A nanobody against a bacterial macro domain

A glutamate on a beta strand, close to two phenylalanines, gave this site its character by setting a negative charge beside an oily surface. The target was a macro domain-containing protein from Pseudomonadota, and the binder was a nanobody, numbered sequentially along its chain. All structures and effects on binding were computed rather than measured, and they may be mistaken.

Target sequence: MPVFVFGSNTAGRHGKGAALFARQQHGAIHGQGEGLQGNAYAIPTKGQRPDRSLFTLPLEQIRAGVDRFLAFAASRPDIQFEVTPIGCGLAGYKHAEIAPMFEDAPANCHLPAEFLTFGSVVADRIAAPAIRFPRR

Starting nanobody: EVQLAESGGGLVEPGGSLRLSCAASGRGFDLFYMGWGRQAPGKQRELVATISSHDFTNYVDSVKGRFTISRDNAKNTVYLQMNSLKPEDTAVYYCNAFRFLGGSDDYDSWGQGTQVTVSS

Modelled complex:
């Protein structure tokens, strides 16, 4: 069963969206903002201010978290990872700003279709049957 | 926005089988994570099976080996094959779609539900 890779906040408040899905379906751990947890992997995309409000991390910090994830995925070729479009959405970054961070993703990383429209090299790596969704 | 319509529920005896179908309308079906949730009387709704946009499946322990989720992207349809049904499986079953956009804009949609009753 693939590890569900989702965008988190640094406080590990998995209360909504992909983070809640990860907690409910893949064993993500409340209070853990980064790394492998249950059958999920958290990549921080939001920080928490002292008043507990959330903010989108600078692109440089998201890249650092992605790099840590990719190094982990490369060290564990026995594990399959299913990656969501972390750090994207109306209040986040564009897919074109995040997708290049995954350019060198190892073959055990299944990237979201939204990233495939911006990286032909990435599409070649995930052309296996499990990733045969048409580009939209 | 996606709209979901379930079918295939009914009355079945213990050990029997049912196949639920969920027709989805709207664009981008192949980008959605699909699922089946169920709600028994007096209980909270629980998601029992999911299938990712990459066809990876996940099941809760209580249905593993008995239930199979599948999808047909050409027909915009998701299925739940339920075998070896038990009285504890009695619930309203809901089709579910998740759209992960990478943040607070993630959302989910649920259908109206179809009743499954397992009784002797």

The glutamate was the target's E82, and the phenylalanines were its F4 and F21. The nanobody's CDR1 and CDR2 gathered around E82, while CDR3 ran past F21 to the target loop containing C88 and L90. Each design was made from, and compared with, the best one so far, called the parent.

The predicted grip of the F100Q/G103N variant on the target loosened greatly. In CDR3, F100 had nestled among the target's F4, A18, F21 and T84, and G103 had made a backbone hydrogen bond to its C88. The variant could not be placed reliably. A polar amide in an oily hollow, or a side chain replacing glycine, could have been responsible.

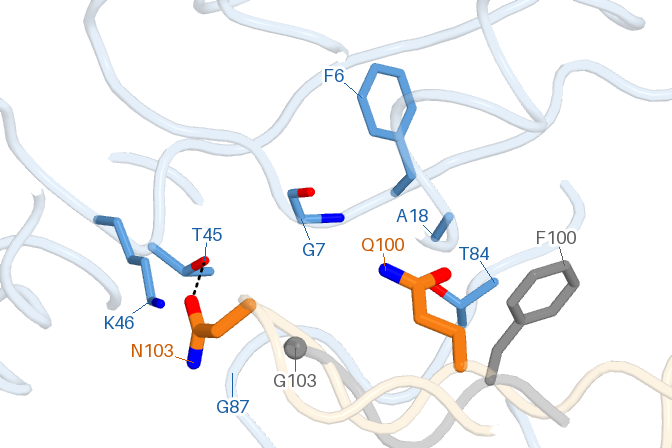
F100Q/G103N near the target's A18, T84 and G87, with old side chains gray, new ones orange and target residues blue. Only one of the repeated predictions is pictured each time, with dashes for its possible hydrogen bonds; a bond that most other predictions lack is treated as absent in the text.

The modelled interface after S53P/F98I was more stable, and this design became the parent. In CDR2, proline only grazed the target's E82, as serine had, and in CDR3, isoleucine replaced phenylalanine against the target's F21. Proline may have stiffened its loop, but the contacts did not explain the gain or assign it to either substitution.

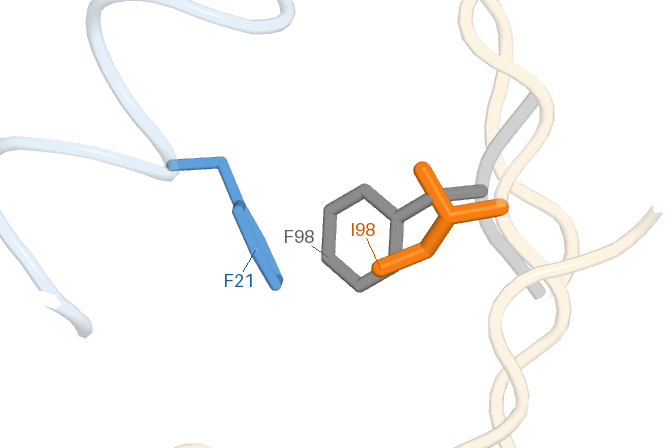
F98I beside the target's F21.

In predicted binding, the P53H/G102I variant was severely impaired. Binder P53 had brushed the target's E82, and G102 had lain lightly along its P85, G87, C88 and G89. No dependable complex emerged. A branched side chain may not have fitted so near that loop, although the histidine could also have contributed.

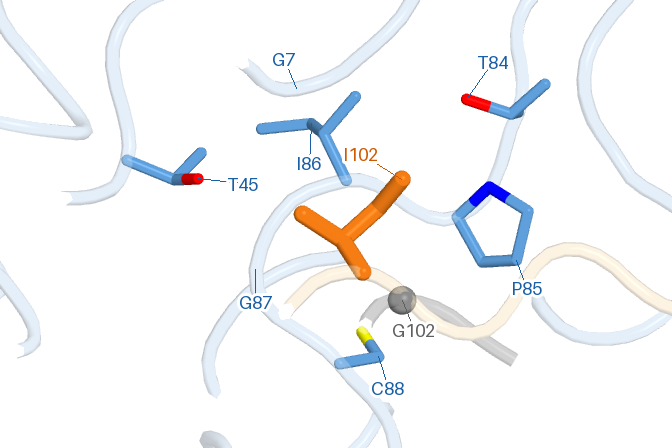
G102I beside the target's P85, I86, G87 and C88.

Y33F gave a better binder by prediction and was carried forward. This CDR1 tyrosine had touched the target's F4 and hydrogen-bonded to its E82. Phenylalanine gave up the bond but contacted F4, F21 and E82 together, while binder S52 and H54 gained packing against E82. Closer nonpolar fit apparently outweighed the lost hydrogen bond.

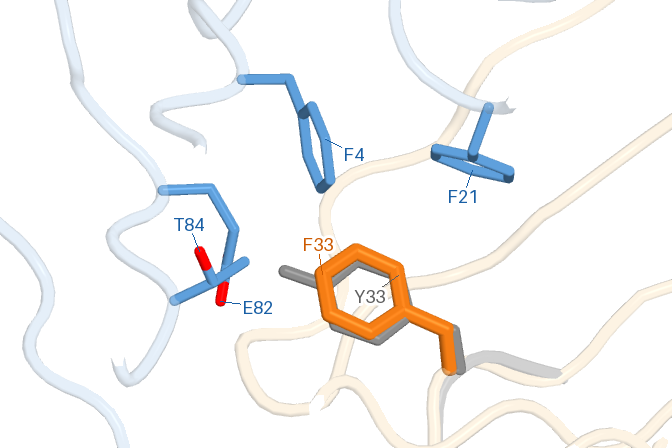
Y33F among the target's F4, F21, E82 and T84.

Under F100Y, computed affinity for the target fell sharply. The ring's seat among the target's F4, A18, F21 and T84 gave way to an uncertain pose. Only a hydroxyl had been added, which suggested that the hollow lacked either room or a hydrogen-bonding partner for it.

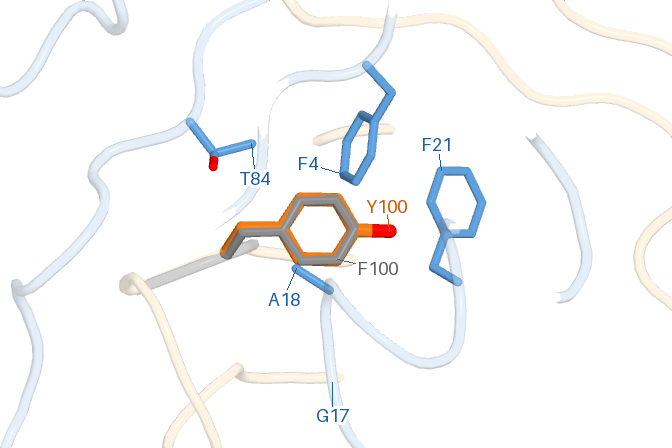
F100Y among the target's F4, A18, F21 and T84.

The grip of the D55Y/F56Y variant was predicted to loosen markedly. In CDR2, D55 had had no lasting partner, and its replacement reached the target's F133. F56 had rested against the target's P2, Q80, E82 and H110, but tyrosine kept only P2 and H110. The hydroxyl may have shifted the ring, though removing the aspartate could also have mattered.

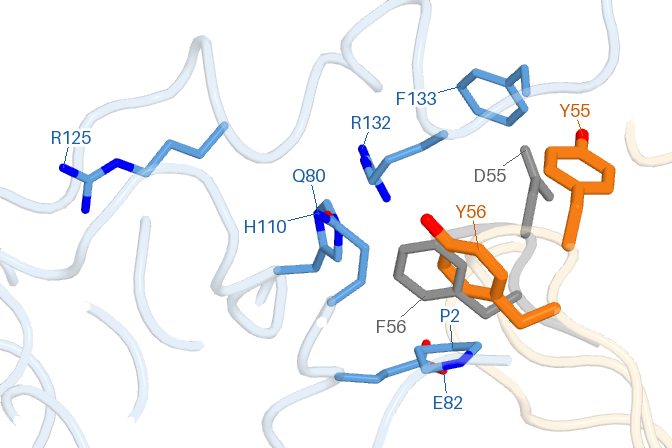
D55Y/F56Y with the target's P2, Q80, E82, H110 and F133.

After I98P, the modelled interface was far less stable. Isoleucine had leaned on the target's F21, whereas proline made no consistent contact, and a new touch between binder N58 and target M1 did not compensate. Proline probably left F21 less covered and, lacking a backbone NH, may have distorted the base of CDR3.

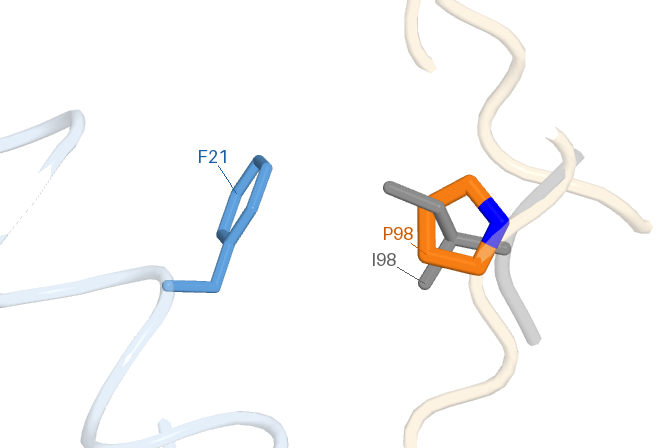
I98P beside the target's F21.

Binding of the F100M variant was predicted to be impaired. Methionine reached the same target residues as phenylalanine, namely F4, A18, F21 and T84, but binder S52 and H54 lost their packing against the target's E82. A flexible hydrophobic chain could evidently occupy the hollow, yet seemed to brace the interface less well than a rigid ring.

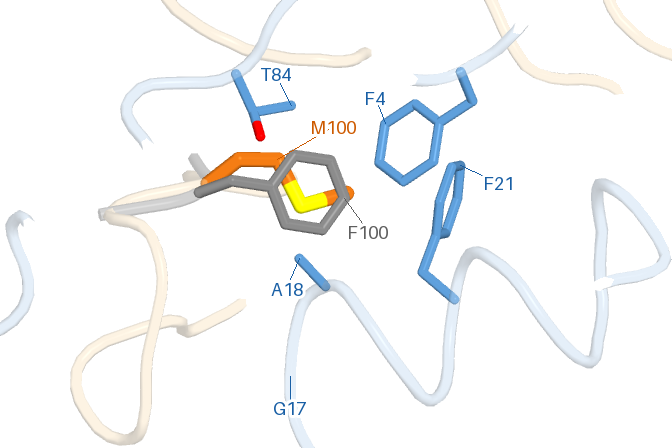
F100M among the target's F4, A18, F21 and T84.

N58T made a much worse binder in the prediction. At the end of CDR2, asparagine had hydrogen-bonded to the backbone of the target's Q25 and lain against its H26. Threonine lost both and met the target's M1 instead. It was still polar, but probably too short to reach the same backbone.

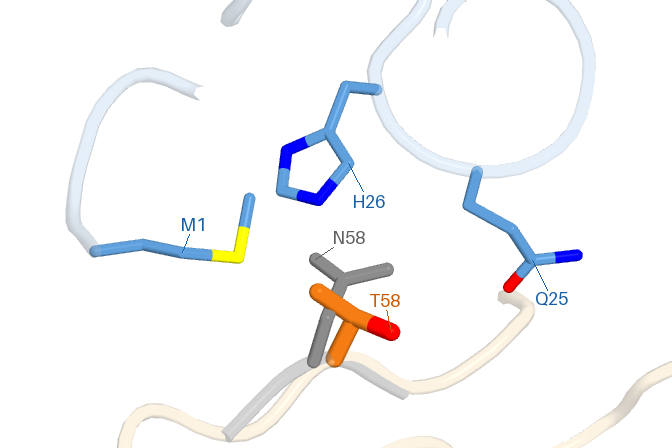
N58T near the target's M1, Q25 and H26.

Under L31H/F56K, expected affinity dropped steeply. In CDR1, histidine made fuller contact with the target's A113 than leucine had. Lysine at 56 kept the target's P2 and H110 but lost Q80 and E82, despite its favorable charge for the glutamate. In CDR3, L101 lost a backbone hydrogen bond to the target's G89, and D105 lost packing there. Position 56 had surrendered the same contacts as with tyrosine, hinting at a preference for phenylalanine, though neither substitution was tested alone.

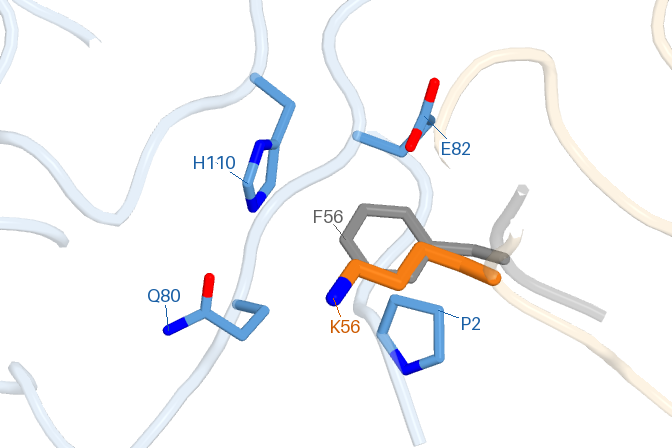
F56K among the target's P2, Q80, E82 and H110.

The computed grip of the P53Y variant tightened, making it the new parent. Where proline had merely skimmed the target's E82, tyrosine lay against E82 and P112 and hydrogen-bonded to the backbone of V83. Binder H54 also gained contact with the target's L111, and G103 recovered its backbone bond to the target's C88. The ring seemed to fill unused space, with its hydroxyl finding a partner.

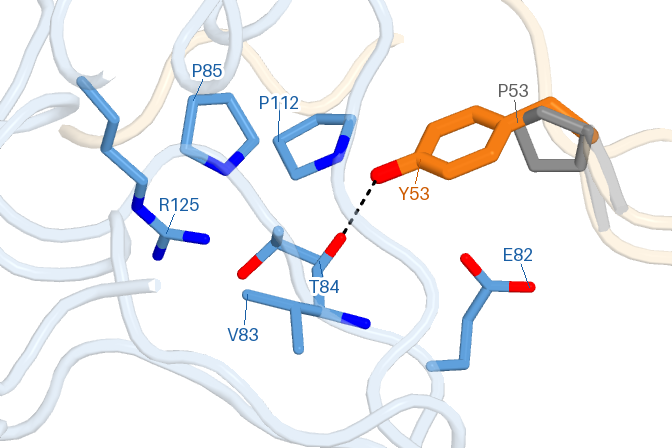
P53Y with the target's E82, V83 and P112.

The interface after F33H was predicted to be far less stable. Phenylalanine had pressed against the target's F4, F21 and E82, which histidine only brushed. Binder S52 and Y53 lost packing against E82, and F56 lost the target's Q80. The smaller, more polar ring probably underfilled a spot that supported CDR2.

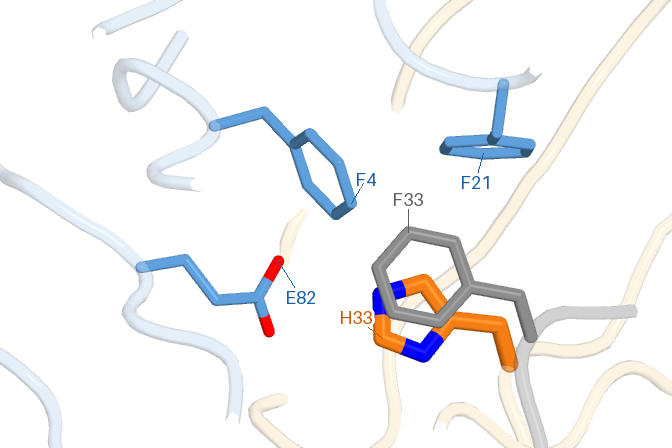
F33H among the target's F4, F21 and E82.

In modelled binding, the I98W/G103S variant was impaired. Tryptophan kept isoleucine's contact with the target's F21 and added its G17. Serine hydrogen-bonded to the backbone of the target's C88, but glycine's backbone-to-backbone bond was gone, and binder F56 lost the target's Q80. Either the added bulk or the serine may have nudged the nanobody out of position.

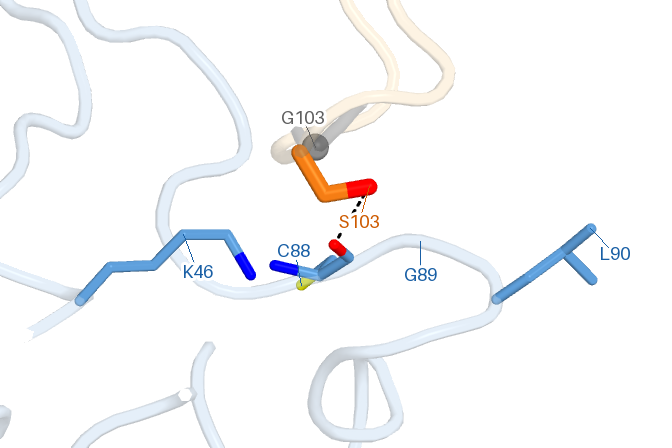
G103S beside the target's K46, C88, G89 and L90.

L101I/S104R yielded a far worse predicted binder. In CDR3, isoleucine touched the target's loop only lightly, much as leucine had. Serine had grazed the target's K46 and L90, whereas arginine brought a positive charge close to its K16. The bond from binder G103 to target C88 disappeared, as did the contact from F56 to Q80. Repulsion was a plausible cause, but the branching of isoleucine could not be excluded.

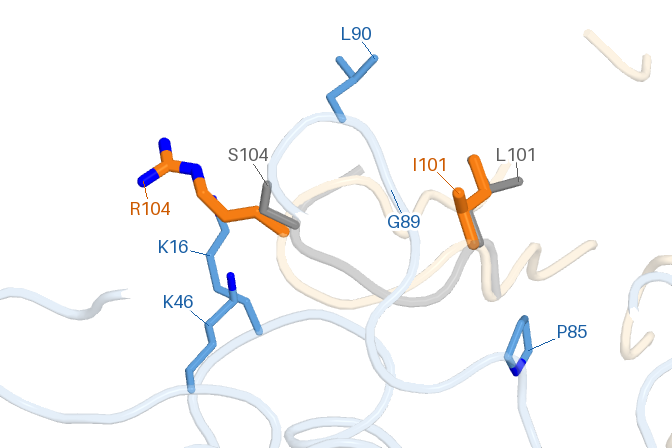
L101I/S104R near the target's K16, K46, P85, G89 and L90.

Under H54F/G102A, predicted affinity went down drastically. In CDR2, H54 had hydrogen-bonded to the target's E82 and L111 backbone while resting against H110, and in CDR3, G102 had bonded to the target's C88 backbone. No trustworthy pose remained. Phenylalanine could not make histidine's hydrogen bonds, and alanine may have crowded the loop, so either could have caused the loss.

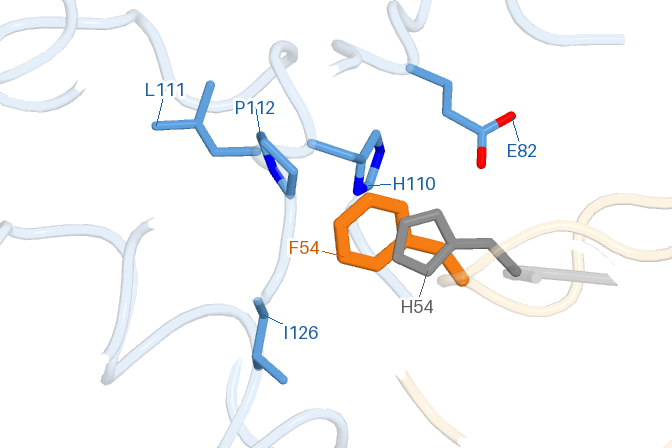
H54F beside the target's E82, H110, L111 and P112.

The best design was therefore the one produced by P53Y. Relative to the start it carried Y33F/S53Y/F98I, had a confidently modelled interface and was predicted to bind far better.

Final nanobody: EVQLAESGGGLVEPGGSLRLSCAASGRGFDLFFMGWGRQAPGKQRELVATISYHDFTNYVDSVKGRFTISRDNAKNTVYLQMNSLKPEDTAVYYCNAIRFLGGSDDYDSWGQGTQVTVSS

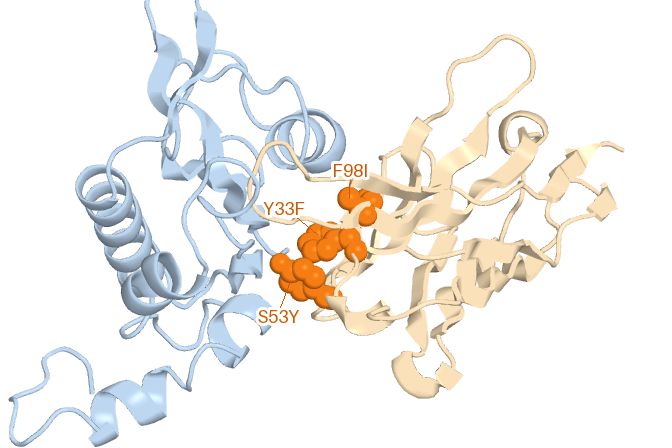
The final complex, with the target pale blue, the binder pale orange and side chains differing from the start as orange spheres.

The predictions favored a binder that covered the target's F4 and F21 with snug nonpolar side chains: phenylalanine at 33 and 100, and isoleucine at 98. Around the target's E82, they favored tyrosine at 53 and retained the hydrogen bonds of binder S52 and H54, with F56 alongside. Binder N58 supplied the reach to the target's Q25 backbone, and the untested R99 kept a salt bridge to the target's E114.

Single substitutions argued against polar rings at 33 and 100, methionine at 100, proline at 98 and threonine at 58. Paired substitutions suggested, less firmly, keeping H54 and F56, leaving glycines at 102 and 103 against the target's C88, and avoiding positive charge near its K16. Across these models, a hydroxyl was best placed where it could reach a partner without disturbing the packing around it.